Substitutions in an antibody Fv designed against ribosomal silencing factor RsfS

The target is ribosomal silencing factor RsfS from the Cyanobacteriota/Melainabacteria group. The site spans strands, helices and loops, and mixes aliphatic, aromatic and charged side chains.

Target sequence: MRTKVSTEKIVEAVIAAAEAKQAVDLVMVDVRKNSAVTDYIVICSGESTPQIRAIEKAVDDELRKKNIKQFRWEGVTGSGWVILDLGSIVVHVMDESERKYYNLEGLWGKDAIIYHY

Starting Fv: VH: QVQLQQSGPRLVRPSQTLSLTCAISGDSITNNKYYWSWIRQSPSRGLEWLGRTNYHYGWNNDYAVSVKSRITVNPDTSRNQFTLQLNSVTPEDTALYYCARSGAFLFRPLFGAFYYWGQGTLVTVSS VL: QSALTQPASVSGSPGQSITISCTGTSSDVGYGHFVNWYQQHPDKAPKVLLYENSKRASGVSSRFSGSKSGNTASLTISGLQAEDQADYHCSSIDDNLRNVFGGGTKLTVL

Backbone model:
């Protein structure tokens, strides 16, 4: 049971952090109607490994400002796909080739509201 | 190494509940990277996914539409196992039942391949 | 019955190539979906051959290859050998995030 105010505020912070590092094709998929396991999926791309790391750090800094202490990115540095699981929010940062191949937006976005930033 | 060991009765009478258990070793049922499923196989229907349970900030379940009204998959963290309960069985539920593990959609990989299977339990529904 | 359509049987002689099809819809096999293939010998559980349409599982011979076009996935076995005689199953995850299987194909090596 996630609080709406807390979850939406965290999503806004993640979006702002990714935008500040010029994340490419930044979207948020509202999956509350489609998924029992999470509420929102944020997907964005970086054009280089350093940019992906910058996005990770910017997200980390925003979460720490909100006193969110326990979180961990999954994925190998330089692999082109890292994932942050916050329970009610899942963040995917992918290089463009991995993103096109896996098409997470197509999988999760059917009957879902997709917000583009 | 991960192993899935099945147990349960091999004969069930019509209208009764089919109940099977899958014990997990080498991994935890609360490992949030995986889904834990029941799949059955019969000559007339081939392989048929029945349902799953997974842990991700709480327990989640999903079931095939064909059995949704009769099925429950229950995790048991203290015994590191999960059970299949299929109510009101008929002879059409006669099949070889498997438990299996696949990757969770929120993590890599997204495609649900079942690399680990239990040994299978042939359940006959007959009077 | 089965969500995905496979031929019930195929046959070939040693050394030949054969192809097994798996046909669905845009909601389970088409773009954005990933098909897995399993080999099953008698009295054994299925074993992953291919995942993500075409990637081989660890230890699987390069004689097994996969492809997908439109709503049809294909498993091709080249250089057919006697031990390839088995049942072959395809599967995917549909738009409702549920697993679906094909009806299975029995391969006979002549």

All complexes are computed models, and the outcomes drawn from them are predictions, not measurements. Numbering is sequential along each chain. Each step modifies the running best, initially the starting Fv, and its substitutions carry forward only if the prediction improves.

1. Changing heavy-chain lysine 33 to tyrosine and asparagine 54 to tyrosine seems to hurt predicted binding severely. Lys33, in CDR-H1, forms a salt bridge with target Glu74, while Asn54, in CDR-H2, grazes target Val37. The variant cannot be placed reliably on the target, so lost charge and added bulk both remain possible causes.

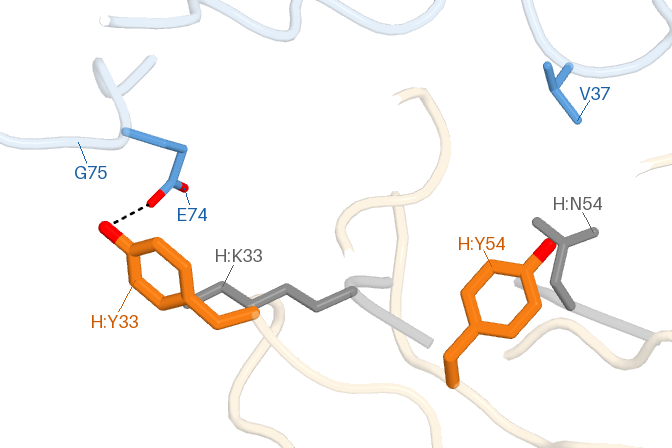
Heavy-chain lysine 33 to tyrosine and asparagine 54 to tyrosine, with old side chains gray, new ones orange, and target Val37, Glu74 and Gly75 blue. The close-ups each come from a single predicted structure, whose polar contacts are dashed; the text follows the consensus of the predictions, so the two can differ.

2. Versus the running best, the heavy-chain phenylalanine 107 to asparagine variant is predicted to be a far weaker binder. The CDR-H3 ring rests against target Asp85, and without it no dependable complex emerges. A small polar amide probably cannot replace its packing surface.

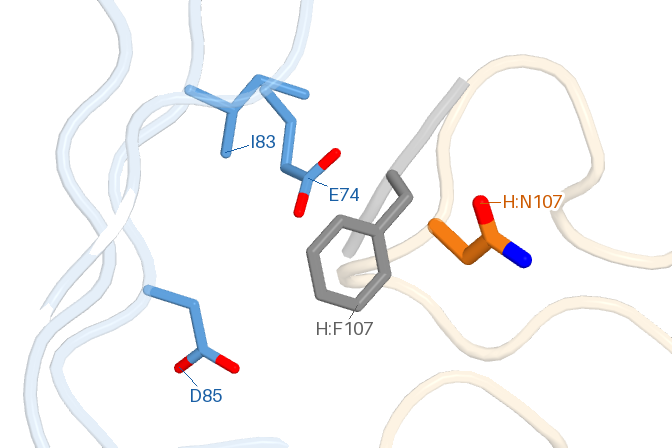
Heavy-chain phenylalanine 107 to asparagine, with target Glu74, Ile83 and Asp85.

3. With heavy-chain asparagine 60 to leucine, plus light-chain histidine 33 to tyrosine and alanine 57 to proline, the binder is expected to grip the target better. Leu60 keeps the contact with target Val37, Tyr33 adds packing against target Leu107, and light-chain position 57 still makes no lasting contact. Light-chain Tyr31 also leaves target Asn103 for Gly106 and Lys110. Better coverage of nonpolar surface may explain the gain, although no substitution is isolated. All three carry forward.

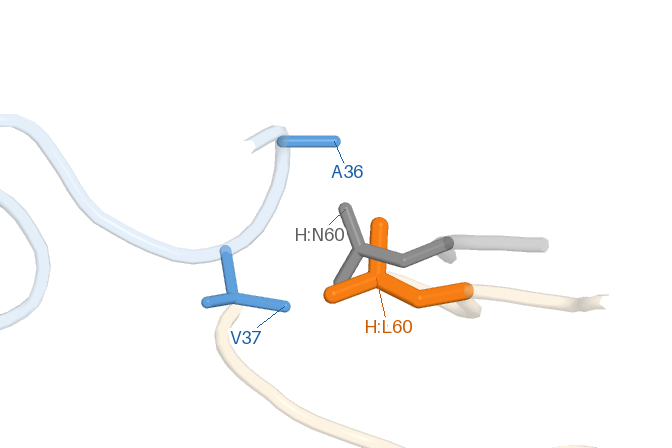
Heavy-chain asparagine 60 to leucine, with target Ala36 and Val37.

4. Changing heavy-chain alanine 104 to asparagine seems to help predicted binding. Neither residue at this CDR-H3 position touches the target consistently, and light-chain Tyr31 loses its packing against target Gly106, so the contacts do not explain the gain. Asn104 joins the running best.

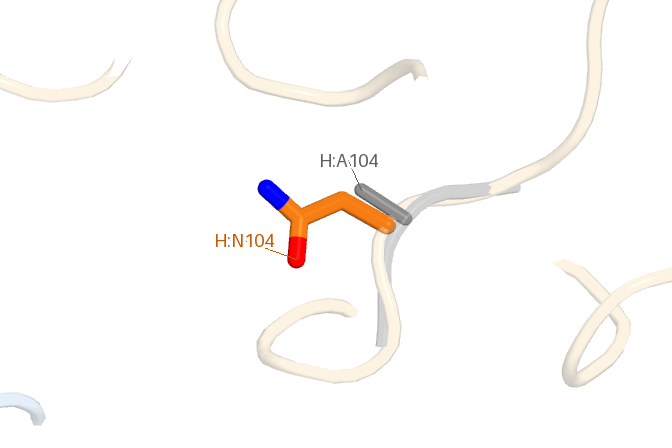
Heavy-chain alanine 104 to asparagine, with no target residue near enough to draw.

5. Versus the running best, the heavy-chain lysine 33 to tyrosine variant is predicted to bind about equally well. Lys33 now only brushes target Glu74, and tyrosine packs against that residue without evident benefit. This points to Tyr54, or the combination, as the problem in step 1, although the surrounding design has changed. Lys33 stays.

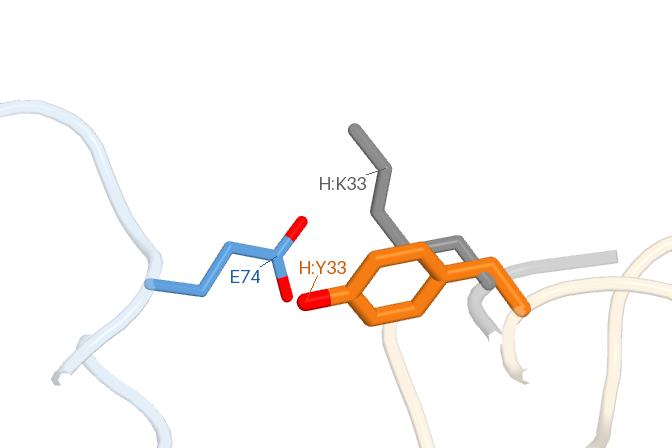
Heavy-chain lysine 33 to tyrosine, with target Glu74.

6. With heavy-chain leucine 106 to valine, the modelled binder grips the target worse. Leu106, in CDR-H3, sits among target Val37, Thr38, Ile41, Val90 and Trp108, and its backbone hydrogen-bonds to target His92. Valine keeps everything except the Ile41 contact, suggesting that it is too short to fill this largely hydrophobic pocket.

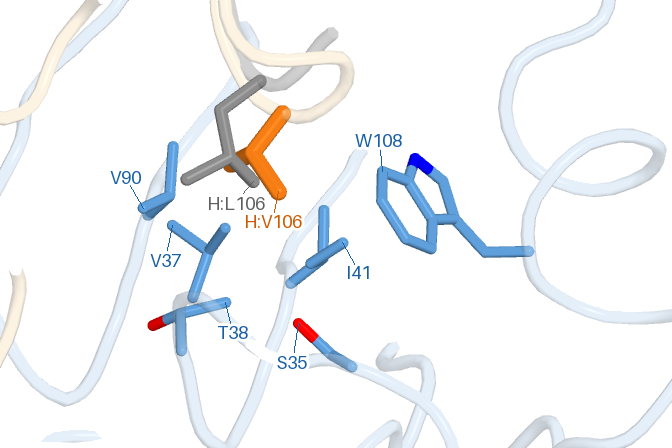
Heavy-chain leucine 106 to valine, with target Val37, Thr38, Ile41, Val90 and Trp108.

7. Changing heavy-chain asparagine 32 to arginine and alanine 113 to proline seems to help computed binding. In CDR-H1, Arg32 replaces a hydrogen bond to target Asp85 with salt bridges to both Glu74 and Asp85, which plausibly outweigh repulsion from nearby target Arg72. Position 113 makes no stable contact either way, but proline may stiffen CDR-H3. Heavy-chain Leu110 gains packing against target Trp81 and Tyr102, and light-chain Tyr33 gains a hydrogen bond to the target Leu107 backbone. Both substitutions carry forward, their separate contributions unknown.

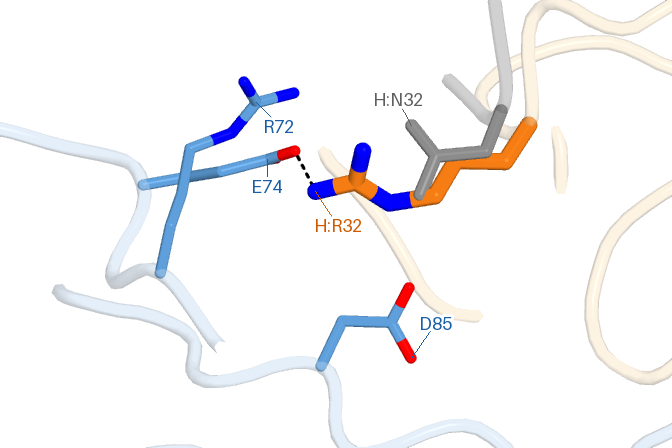
Heavy-chain asparagine 32 to arginine, with target Arg72, Glu74 and Asp85.

8. Versus the running best, the heavy-chain tyrosine 57 to proline variant is predicted to be much the weaker binder. Tyr57 lies against target Gly87 and Ser88, whereas proline makes no persistent contact. Heavy-chain His56 also loses its hydrogen bond to target Asp85, so proline may distort CDR-H2 as well as remove the aromatic surface.

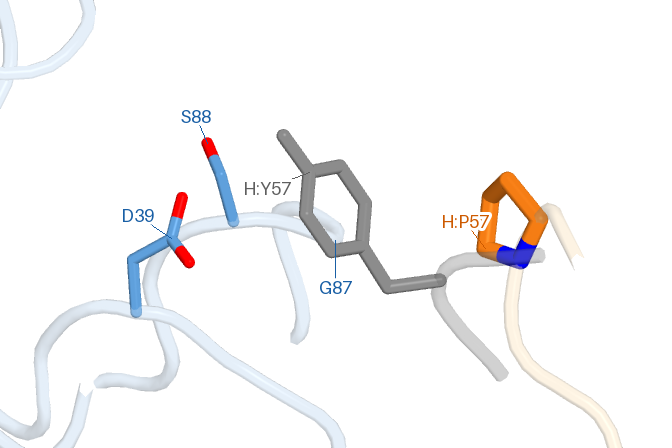
Heavy-chain tyrosine 57 to proline, with target Asp39, Gly87 and Ser88.

9. With heavy-chain leucine 60 to asparagine and serine 102 to glycine, the binder is expected to grip the target far worse. Leu60 now only skims target Ser35, Ala36 and Val37, asparagine packs against Val37, and position 102 has no regular contact in either form. Light-chain Tyr33 loses its hydrogen bond to target Leu107. These changes hardly explain so large a loss, though glycine may loosen CDR-H3.

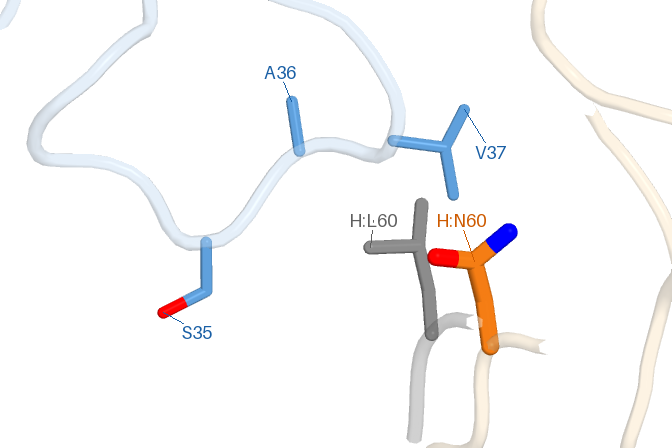
Heavy-chain leucine 60 to asparagine, with target Ser35, Ala36 and Val37.

10. Changing heavy-chain tyrosine 57 to histidine seems to hurt predicted binding. Histidine still lies against target Gly87 and adds hydrogen bonds to its backbone and to target Asp85, but loses target Ser88. Together with step 8, this suggests that broad ring coverage matters more here than extra hydrogen bonds.

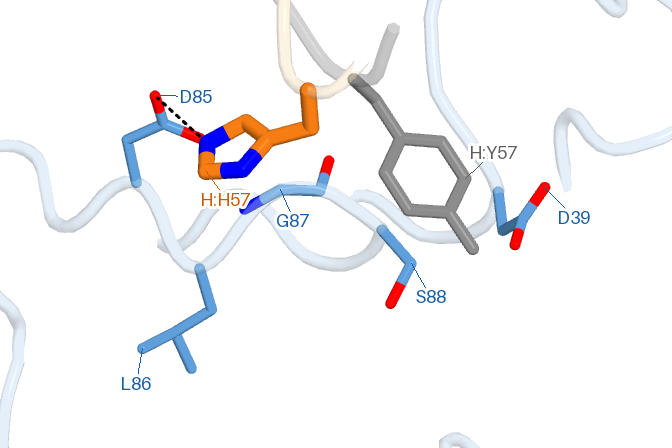
Heavy-chain tyrosine 57 to histidine, with target Asp85, Gly87 and Ser88.

11. Versus the running best, the variant with heavy-chain leucine 106 to tyrosine, plus light-chain phenylalanine 34 to leucine and asparagine 96 to aspartate, is predicted to bind far more weakly. Beforehand, Leu106 fills its pocket, Phe34 meets target Tyr101 and Tyr102, and Asn96 lightly touches target Asn34 and Lys110. The variant's placement is uncertain. Pocket crowding and lost aromatic packing are plausible, but no single substitution can be blamed.

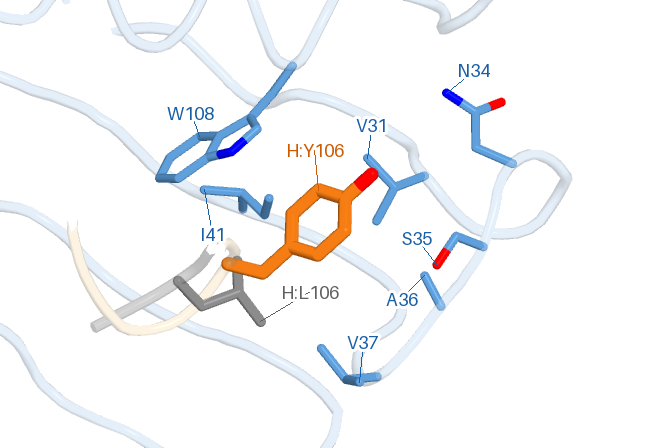
Heavy-chain leucine 106 to tyrosine, with target Val37, Ile41 and Trp108.

12. With heavy-chain leucine 60 to asparagine and leucine 106 to tryptophan, the modelled binder grips the target worse. Asn60 again packs against target Val37. Trp106 reaches target Val31 and Ser35 but gives up Thr38, Val90 and the hydrogen bond to His92. The larger ring may fit the pocket poorly, although Asn60 could share responsibility.

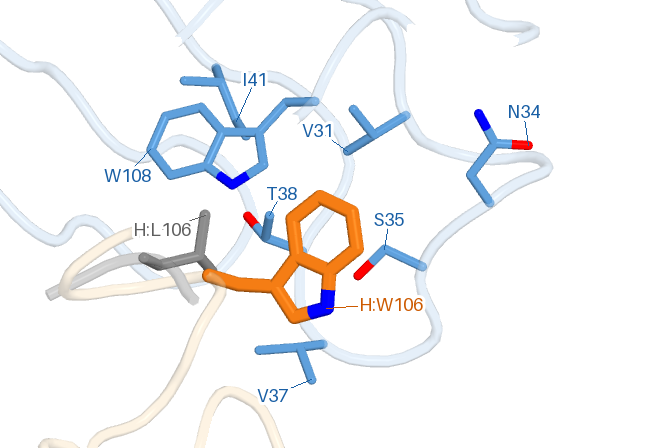
Heavy-chain leucine 106 to tryptophan, with target Val31, Ser35, Val37, Ile41 and Trp108.

13. Changing heavy-chain histidine 56 to phenylalanine, phenylalanine 107 to tyrosine and leucine 110 to proline seems to hurt computed binding greatly. Phe56 packs more widely but cannot hydrogen-bond to target Asp85. Tyr107 loses phenylalanine's contacts with target Ile83, Asp85 and Val90, while Pro110 keeps target Trp81 and Tyr102 but loses Leu104. Sensitivity at position 107 would agree with step 2, but all three may contribute.

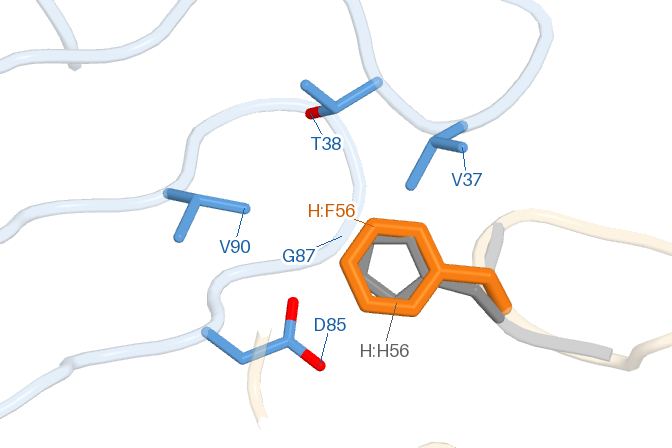
Heavy-chain histidine 56 to phenylalanine, with target Val37, Thr38, Asp85 and Val90.

14. Versus the running best, the light-chain leucine 97 to lysine variant is predicted to be a far weaker binder. Leu97, in CDR-L3, rests on target Trp108, and the variant yields no trustworthy arrangement. Burying a charge against this nonpolar surface is probably costly.

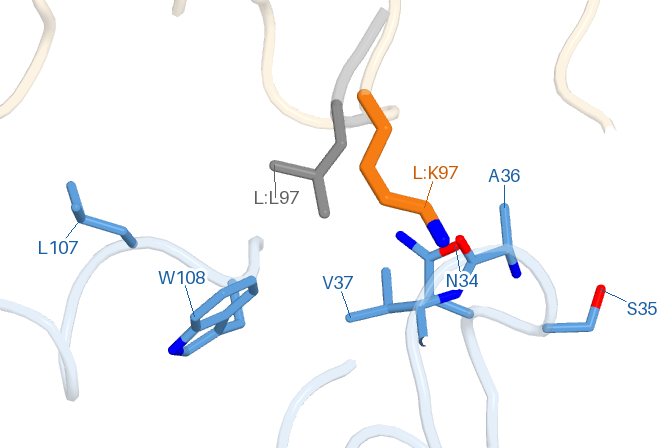
Light-chain leucine 97 to lysine, overlaid on the earlier design's pose, with target Val37, Leu107 and Trp108.

15. With light-chain glycine 32 to glutamate, tyrosine 33 to arginine and phenylalanine 34 to histidine, the binder is expected to grip the target worse. Position 32 trades a glancing contact with target Leu107 for one with Asn103. Arg33 keeps the hydrogen bond to the target Leu107 backbone but loses the packing, while His34 still meets target Tyr101 and Tyr102. A more polar CDR-L1 may suit this patch less well, though the effects cannot be separated.

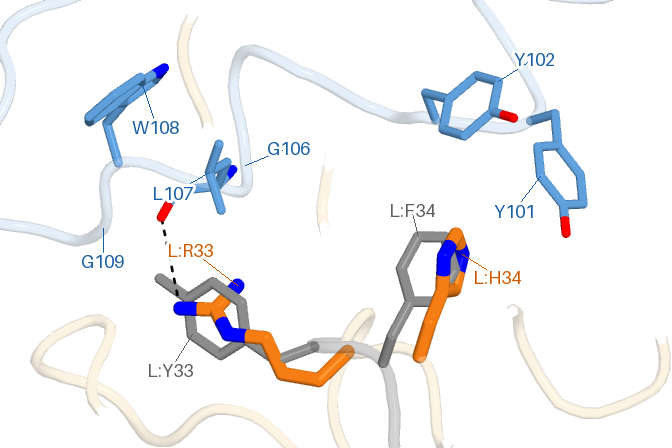
Light-chain tyrosine 33 to arginine and phenylalanine 34 to histidine, with target Tyr101, Tyr102 and Leu107.

The best design overall comes from step 7. It carries heavy-chain Arg32, Leu60, Asn104 and Pro113 with light-chain Tyr33 and Pro57. Its interface is modelled confidently, and it is predicted to bind far better than the starting Fv.

Final Fv: VH: QVQLQQSGPRLVRPSQTLSLTCAISGDSITNRKYYWSWIRQSPSRGLEWLGRTNYHYGWLNDYAVSVKSRITVNPDTSRNQFTLQLNSVTPEDTALYYCARSGNFLFRPLFGPFYYWGQGTLVTVSS VL: QSALTQPASVSGSPGQSITISCTGTSSDVGYGYFVNWYQQHPDKAPKVLLYENSKRPSGVSSRFSGSKSGNTASLTISGLQAEDQADYHCSSIDDNLRNVFGGGTKLTVL

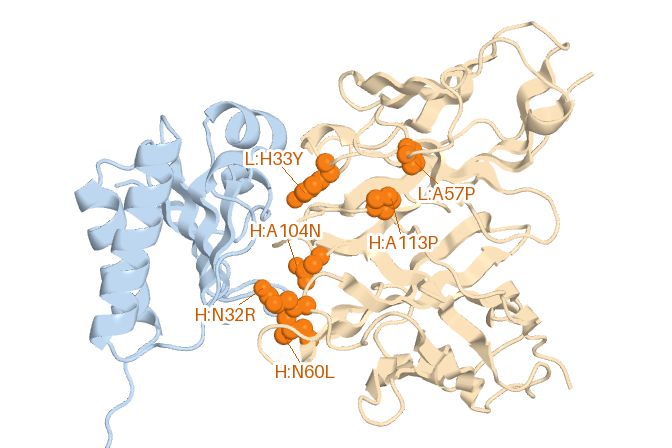
The final complex, with the target pale blue, the binder pale orange and side chains that differ from the start as orange spheres.

The predictions favor a hydrophobic core built on CDR-H3: a medium-sized aliphatic side chain, heavy-chain Leu106, reaching target Ile41, and a nonpolar ring, heavy-chain Phe107, against target Ile83, Asp85 and Val90. They also favor nonpolar light-chain Leu97 on target Trp108 and the broad ring of heavy-chain Tyr57 over target Gly87 and Ser88. Heavy-chain Asn104 is preferred to alanine for reasons the contacts leave open.

With support only from combined substitutions, they favor a positive charge at heavy-chain 32 facing target Glu74 and Asp85, a hydrogen-bonding residue at heavy-chain 56, and tyrosine and phenylalanine at light-chain 33 and 34. They disfavor polar or charged replacements in the core, a shorter and possibly a bulkier residue at heavy-chain 106, and proline or histidine at heavy-chain 57.